The target was the Gcv operon activator from Alphaproteobacteria, possibly just one domain of it: MIKRRDLPLYALRSFEAAARLQSLTAAAEELGVTYSAISHQIRKLEQLVALDLFDRRHKPLMLTARGEALFASVRDSFDQLAQATEGLERAEPGGELTISSVPGLGTNWLIPELGEFIRTFRSVDIHITTHFWHREAQNTDADLSIVYGSAEHPGKKVTRLGQSQFFPVCSPRIVDALAKPKTLAGMVLLHDHTEETWSRWLLEAGFDSIQRHQNMYFDNANMSLEAARRGLGVAMGDRVTVKSDLAEGRLIRLFDKSVPAIHPYYIVTKAEDKALPVARALEAWLIDRFSD

The starting design was a 78-residue minibinder: GDEDELSPSDFNSIIRQYIEYNIRQLRRRGRPGDRRRIRELRRVLRRAARSFAAASSSDEASRYAESYIREIKRVVRQ

The predicted pose of the binder on its target:
Amino acid sequence: MIKRRDLPLYALRSFEAAARLQSLTAAAEELGVTYSAISHQIRKLEQLVALDLFDRRHKPLMLTARGEALFASVRDSFDQLAQATEGLERAEPGGELTISSVPGLGTNWLIPELGEFIRTFRSVDIHITTHFWHREAQNTDADLSIVYGSAEHPGKKVTRLGQSQFFPVCSPRIVDALAKPKTLAGMVLLHDHTEETWSRWLLEAGFDSIQRHQNMYFDNANMSLEAARRGLGVAMGDRVTVKSDLAEGRLIRLFDKSVPAIHPYYIVTKAEDKALPVARALEAWLIDRFSD
Amino acid sequence: GDEDELSPSDFNSIIRQYIEYNIRQLRRRGRPGDRRRIRELRRVLRRAARSFAAASSSDEASRYAESYIREIKRVVRQ
Repeated sequence: MIKRRDLPLYALRSFEAAARLQSLTAAAEELGVTYSAISHQIRKLEQLVALDLFDRRHKPLMLTARGEALFASVRDSFDQLAQATEGLERAEPGGELTISSVPGLGTNWLIPELGEFIRTFRSVDIHITTHFWHREAQNTDADLSIVYGSAEHPGKKVTRLGQSQFFPVCSPRIVDALAKPKTLAGMVLLHDHTEETWSRWLLEAGFDSIQRHQNMYFDNANMSLEAARRGLGVAMGDRVTVKSDLAEGRLIRLFDKSVPAIHPYYIVTKAEDKALPVARALEAWLIDRFSD
Repeated sequence: GDEDELSPSDFNSIIRQYIEYNIRQLRRRGRPGDRRRIRELRRVLRRAARSFAAASSSDEASRYAESYIREIKRVVRQ
């Protein structure tokens, strides 16, 4: 094990370039040194770790299994360092604002609500990404993140945004399929995640269970709502995420009965002394708009 | 289930939303005669609201809904 202060940075950089480019000659050219200098640094690294990192039996130059493992870690580390130096220019006013959101809310609510906000803050480049709450971890490293489920984000400012309501929605193009059995019978149920909103809604409405229907399962609300807009069946609409579809008539609401979402949404920002003023302004804006 | 039925209130809301959808489609299309079709759909909307308010059962509301859907489609296709 090599201690942090003893890391052979020049040898690691030589190794990374040679592995990525699969050529000592190309690595030497990239780094502005001689072929023998690159070769020396790589041999020095192999001696230090007491392992062969390249398999010299093959052409072109190839890594050993141990070399591949080291290369992945070294490449990622240098990419992070390069990224860190690019971030040194974040300044007020202007700069970059990064936003992460769960996909359904991001697409159907956040983006429409940003229109007026971005006209106020023209000097800021805005980067929006999505994350999937039902997978391992939600991205909270953005300047502002909208997350679902947990208020536990250590070292961050967490503000409860609210808890939404779910109700059945479908395309107006298929309303005649409802008039004549007077029920959801024969309709395909469109599911968007593992929260079991359909089972919960059916139970509260006193309706037959999911097993009496044909079912389609999607891994996010964007897909299930698009299927509903296309007339494939009935989806569970979140009050916030279907607001525009209802207002514009792309979807219609079938019942007044709703069920609450199991978890709230939260806004997560950096600690108060580290948050950008524009991120705080956006947070306040979004809280106000979510209540509406 | 025998309790799965749409109520007269459910049908009223569905038909209102269906009419509003068709009005929007006609506005986006903007062909000659569409302003008249929109006026006709607004008359249907008022009649449907009264019909569903007077409906005493899901069966009666269902028959109204079938009839209004047919009428709405006919108005749009004229």

The site combined a stretch of helix and loop from Pro172 to Thr183, a second from Leu246 to Asp256, and the loop around Phe207. Residues numbered above 78 belong to the target, the rest to the binder. The binder's opening loop lay against Lys182 and Thr183, its first helix crossed Pro172, Val175 and Ile252 to Phe255, and its third helix ran beside Val175 to Lys182. All structures and binding effects here are a model's presumably reasonable guesses, and none was measured.

The first mutant carried arginine in place of Glu5 and lysine in place of Tyr18, and came out far behind the start in the prediction, with no reliable placement on the target. Glu5 had formed a salt bridge with Lys182, while Tyr18 had covered Pro172 and Val175. Arginine would face a like charge and lysine would bring a charge to a nonpolar patch, so either could have been responsible.

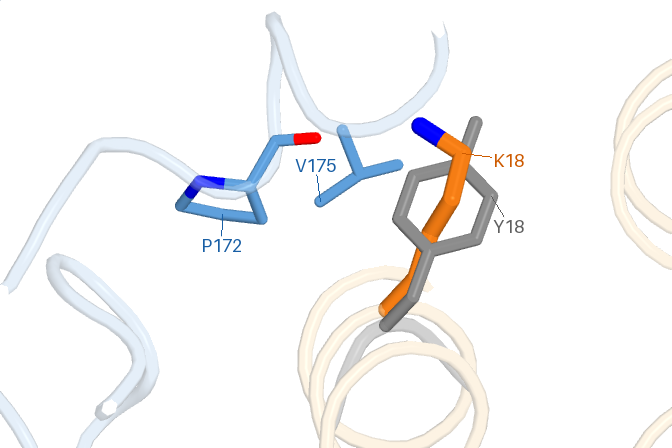
Lysine in place of Tyr18 near Pro172 and Val175, overlaid on the earlier pose, with the old side chain gray, the new one orange and target residues blue. Throughout, dashed lines are the polar contacts of just the one model drawn; the text goes by what most predictions agree on, which may be fewer bonds.

Glutamate in place of Gln17, with phenylalanine in place of Asp59, also fell far behind, leaving the pose uncertain. Gln17 had rested on Ile252 and hydrogen-bonded to the Arg253 backbone, and Asp59 had paired with Lys182. Glutamate lacks the amide's hydrogen-bond donor and phenylalanine cannot form a salt bridge, so both polar links may have gone.

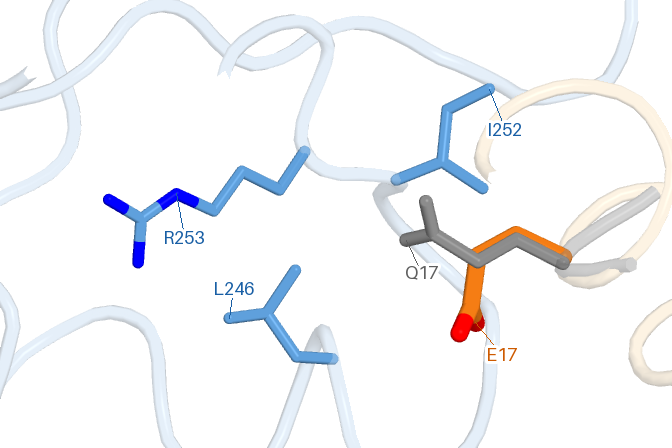
Glutamate in place of Gln17, overlaid on the earlier pose, with Leu246, Ile252 and Arg253.

With phenylalanine in place of Tyr18 and glutamate in place of Asp59, the prediction put the mutant far behind. It had no dependable pose, although one mutation kept the ring and the other kept the charge. The earlier contacts did not explain so large a loss.

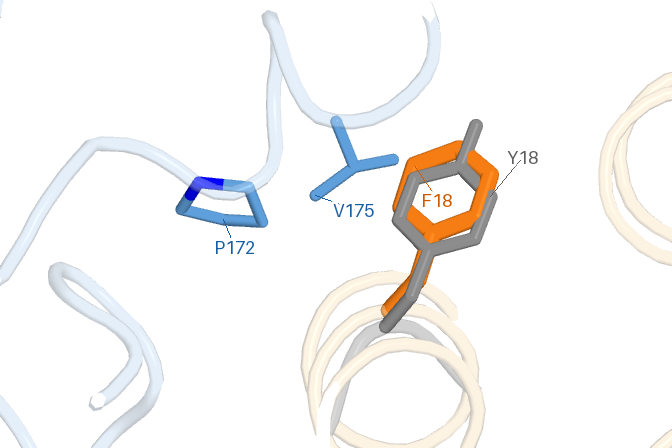
Phenylalanine in place of Tyr18, overlaid on the earlier pose, with Pro172 and Val175.

Aspartate in place of Glu5 and lysine in place of Ser58 came out about level with the start, which remained the running best. Asp5 traded the Lys182 salt bridge for a hydrogen bond to that residue's backbone. Lys58 found no lasting contact where serine had only grazed Lys182, and Leu6 shifted from Leu178 and Lys182 toward Thr183. The salt bridge from position 5 therefore seemed dispensable.

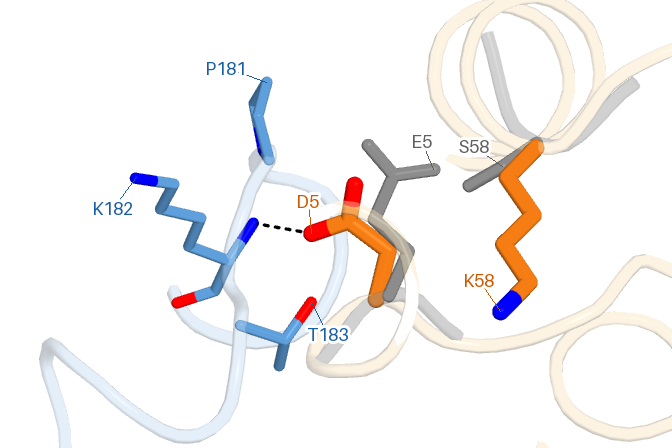
Aspartate in place of Glu5 and lysine in place of Ser58, with Pro181, Lys182 and Thr183.

The next mutant, with alanine in place of Tyr18 and glutamate in place of Ser58, finished far behind. The model could not settle its position. A methyl group would leave much of Pro172 and Val175 uncovered, a plausible cause given how marginal Ser58 had been, though the two mutations were not separated.

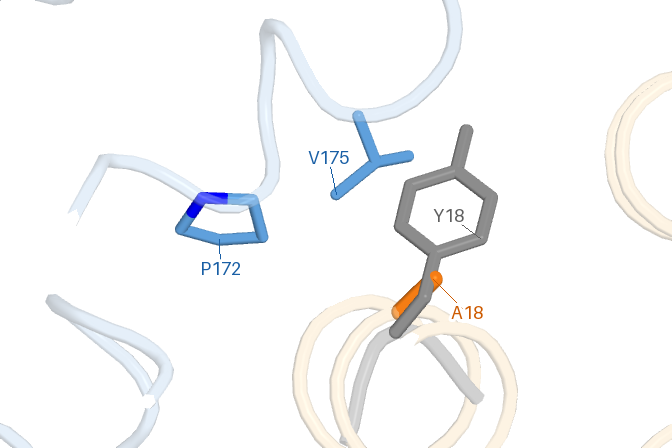
Alanine in place of Tyr18, overlaid on the earlier pose, with Pro172 and Val175.

Tyrosine in place of Glu3 and valine in place of Tyr21 put the design far behind in the prediction, without a trustworthy pose. Glu3 had only brushed Gly206 and Phe207, whereas Tyr21 had lain against Pro172. Aromatic rings sit well on proline, and the short valine may not have reached it.

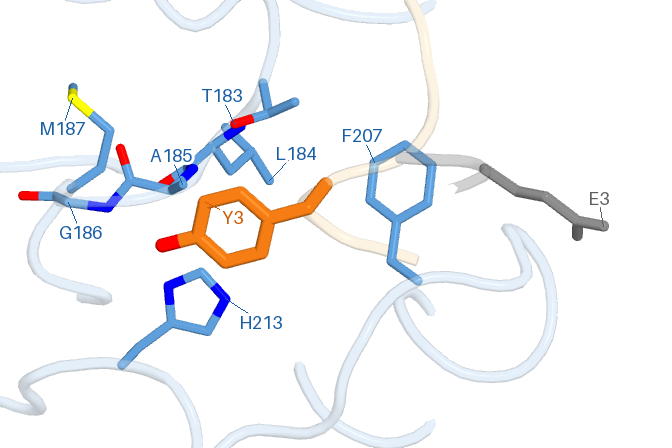
Tyrosine in place of Glu3, overlaid on the earlier pose, with Thr183, Phe207 and neighboring target residues.

Methionine in place of Gln17, together with leucine in place of Ile69, landed far behind, again with no convincing placement. Methionine could not reproduce the hydrogen bond to Arg253, and leucine's different branching may have fitted poorly where isoleucine had met Val175 and Asp176.

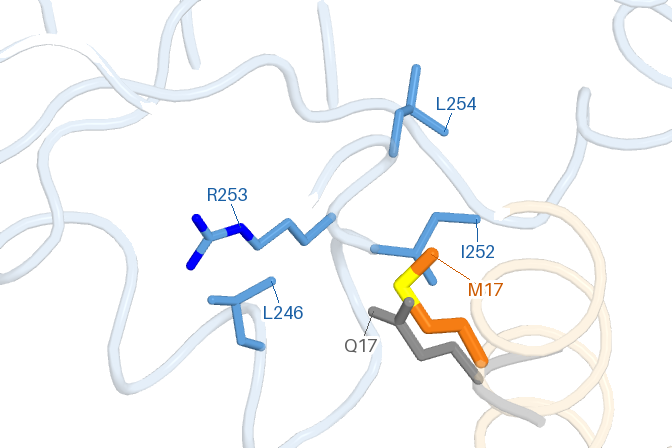
Methionine in place of Gln17, overlaid on the earlier pose, with Ile252, Arg253 and Leu254.

A mutant with glutamine in place of Glu5 and methionine in place of Leu6 came out ahead in the prediction and became the running best, so both mutations were carried forward. Gln5 gave up the salt bridge but lay against both Pro181 and Lys182. Met6 kept Phe255, exchanged Leu178 and Lys182 for Thr183, and moved its backbone hydrogen bond from Lys182 to Pro181. Ile14 now reached Leu178, while Asp59 lost its salt bridge. The flexible methionine may have let the loop settle more comfortably, but the gain belonged to the pair.

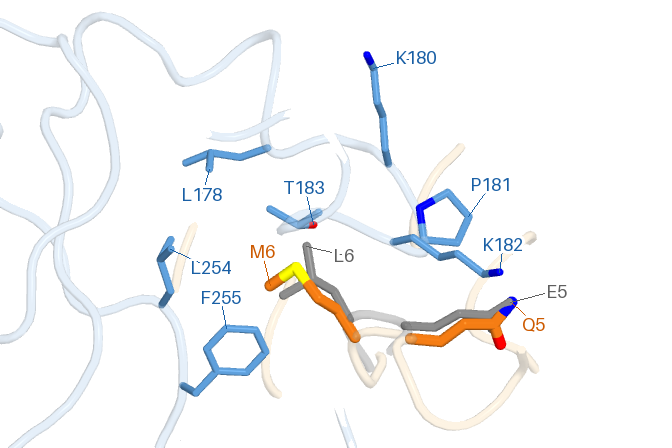
Glutamine in place of Glu5 and methionine in place of Leu6, with Pro181, Lys182, Thr183 and Phe255.

Aspartate in place of Ser13 and glutamate in place of Ile14 came out far behind the new running best, with the binder's position unresolved. Ser13 had hardly met Arg253, but Ile14 had sat against Leu178 and Leu254. Pushing a carboxylate between those leucines was probably costly.

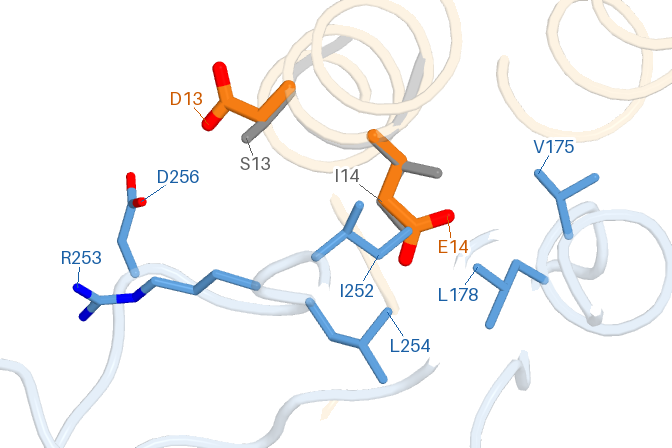
Aspartate in place of Ser13 and glutamate in place of Ile14, overlaid on the earlier pose, with Leu178, Arg253 and Leu254.

For arginine in place of Glu3 and phenylalanine in place of Ser62, the predicted result was far behind. Arg3 touched Gly206 as glutamate had. Phe62 lay across Ala179, Lys180 and Pro181 but lacked serine's hydrogen bond to the Ala179 backbone. Gln5 and Met6 lost their hold on Pro181, and Asp4 lost Lys182, suggesting that the ring had crowded the binder's loop.

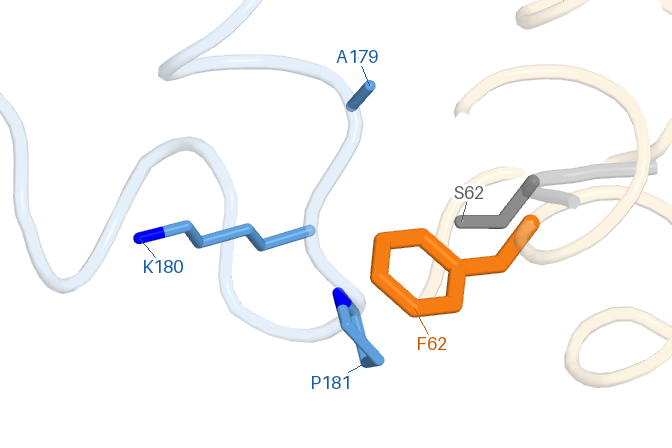
Phenylalanine in place of Ser62, with Ala179, Lys180 and Pro181.

Glutamate in place of Gln5, restoring the original residue, and lysine in place of Met6 left the mutant behind in the prediction. Glu5 touched Lys182 without recovering the salt bridge, and lost Pro181. Lys6 kept Phe255 and hydrogen-bonded to the Leu178 backbone, but gave up Thr183 and the backbone bond to Pro181. The loop appeared less well seated.

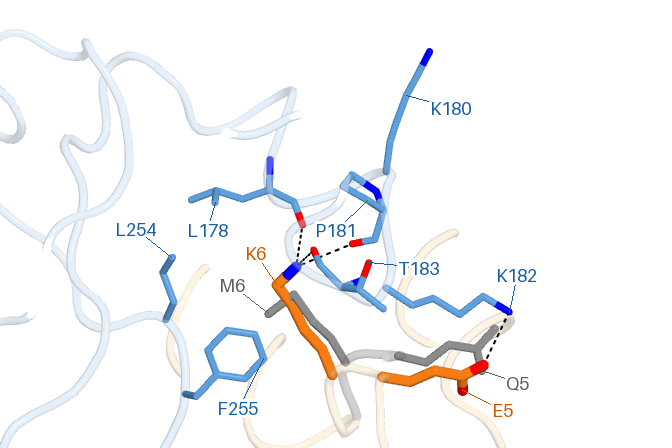
Glutamate in place of Gln5 and lysine in place of Met6, with Leu178, Pro181, Lys182 and Phe255.

The prediction placed glutamate in place of Tyr21, combined with alanine in place of Arg28, far behind and offered no firm pose. Tyr21 had covered Pro172 and Gly249, and Arg28 had formed a salt bridge with Glu248. The mutant removed both ring and positive charge while adding an acid near Glu248, all plausibly unfavorable.

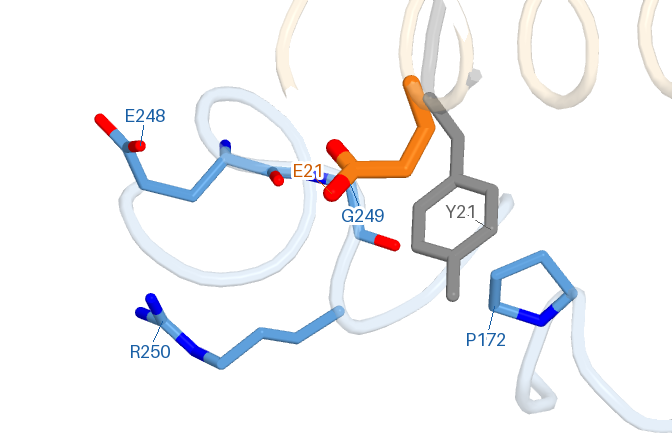
Glutamate in place of Tyr21, overlaid on the earlier pose, with Pro172, Glu248 and Gly249.

Arginine in place of Met6 and histidine in place of Tyr21 came out behind. Arg6 kept methionine's contacts and added hydrogen bonds to the backbones of Leu178, Lys180 and Thr183, while His21 stayed on Pro172 and bonded to the Gly249 backbone. However, Ile14 lost Leu178, Asp4 lost Lys182 and Ser62 lost Lys180. The new bonds may not have repaid that lost packing and the cost of partly burying a charge.

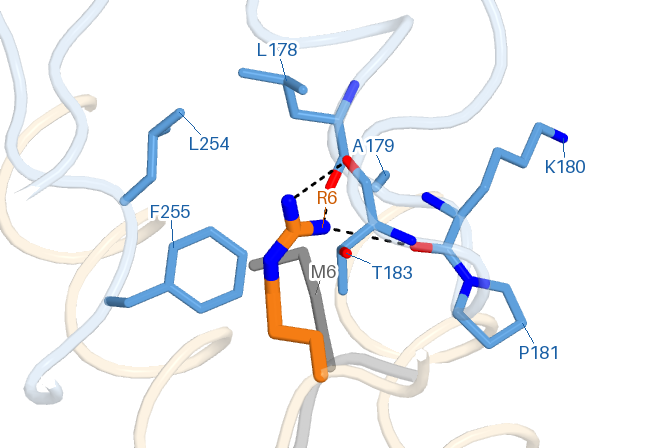
Arginine in place of Met6, with Leu178, Lys180, Thr183 and Phe255.

With lysine in place of Met6 and methionine in place of Glu66, the design trailed the running best in the prediction. Position 66 only skimmed Ala179 either way. Lys6 retained methionine's contacts and added hydrogen bonds to Thr183 and the Leu178 and Lys180 backbones, while Ser62 lost Lys180. As in the other mutants with a basic residue here, the likely difficulty was stripping water from a charge beside Phe255.

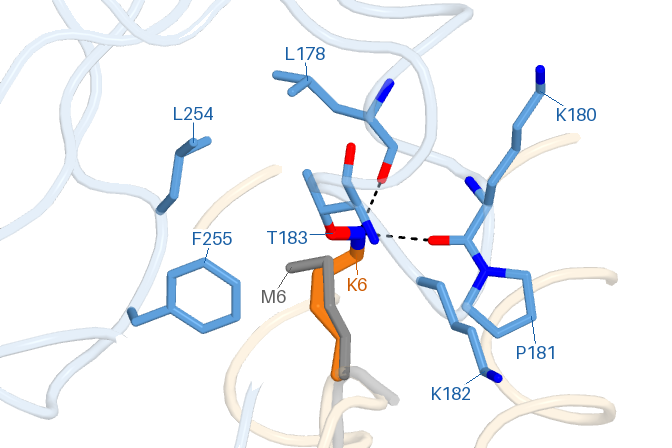
Lysine in place of Met6, with Leu178, Lys180, Thr183 and Phe255.

Valine in place of Ile14 and phenylalanine in place of Ala65 moved ahead in the prediction, and both were kept. The smaller Val14 held Leu254 but released Leu178. Phe65 covered Leu178 and Ala179, where alanine had scarcely reached Ala179. In the loop, Asp4 and Met6 gained backbone hydrogen bonds with Thr183, and Gln5 took over from Met6 in bonding to Pro181. Valine may have made room for the ring, though neither mutation was tried alone.

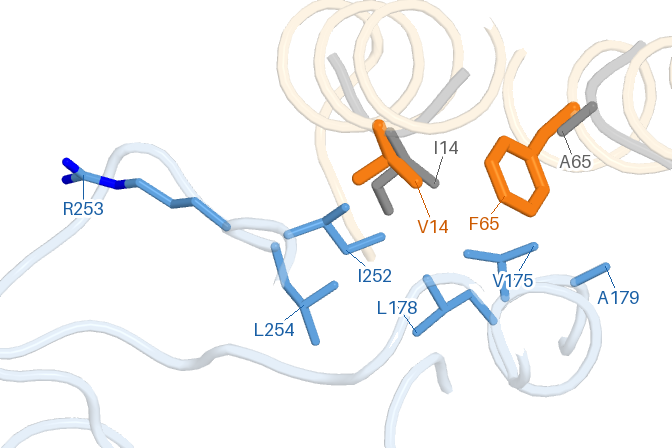
Valine in place of Ile14 and phenylalanine in place of Ala65, with Leu178, Ala179 and Leu254.

That mutant, carrying Gln5, Met6, Val14 and Phe65, was the best overall, far ahead of the start in the prediction and with a confidently modelled interface: GDEDQMSPSDFNSVIRQYIEYNIRQLRRRGRPGDRRRIRELRRVLRRAARSFAAASSSDEASRYFESYIREIKRVVRQ

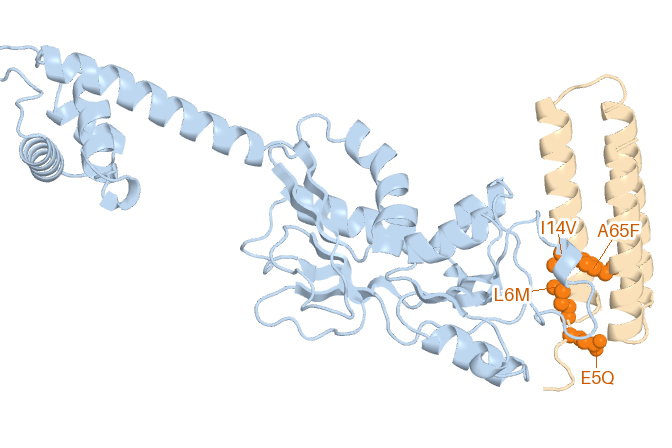
The final complex, with the target pale blue, the binder pale orange and side chains that differ from the start as orange spheres.

The predictions favored nonpolar cover for this target's hydrophobic patches: methionine at position 6 against Leu254 and Phe255, valine at 14 with phenylalanine at 65 over Leu254, Leu178 and Ala179, tyrosines at 18 and 21 on Pro172, and isoleucine at 69 on Val175. Around that core, the favored design bonded to the target's backbone through Asp4, Gln5, Asp10, Gln17 and Arg24, and paired Lys73 with Asp176. Salt bridges to Lys182 appeared unnecessary.

The predictions argued against charge at positions 6 and 14, even where it added hydrogen bonds, against a bulky residue at 62, and against replacing Gln17, Tyr18 or Tyr21. Because mutations always came in pairs, each of these preferences remained an inference.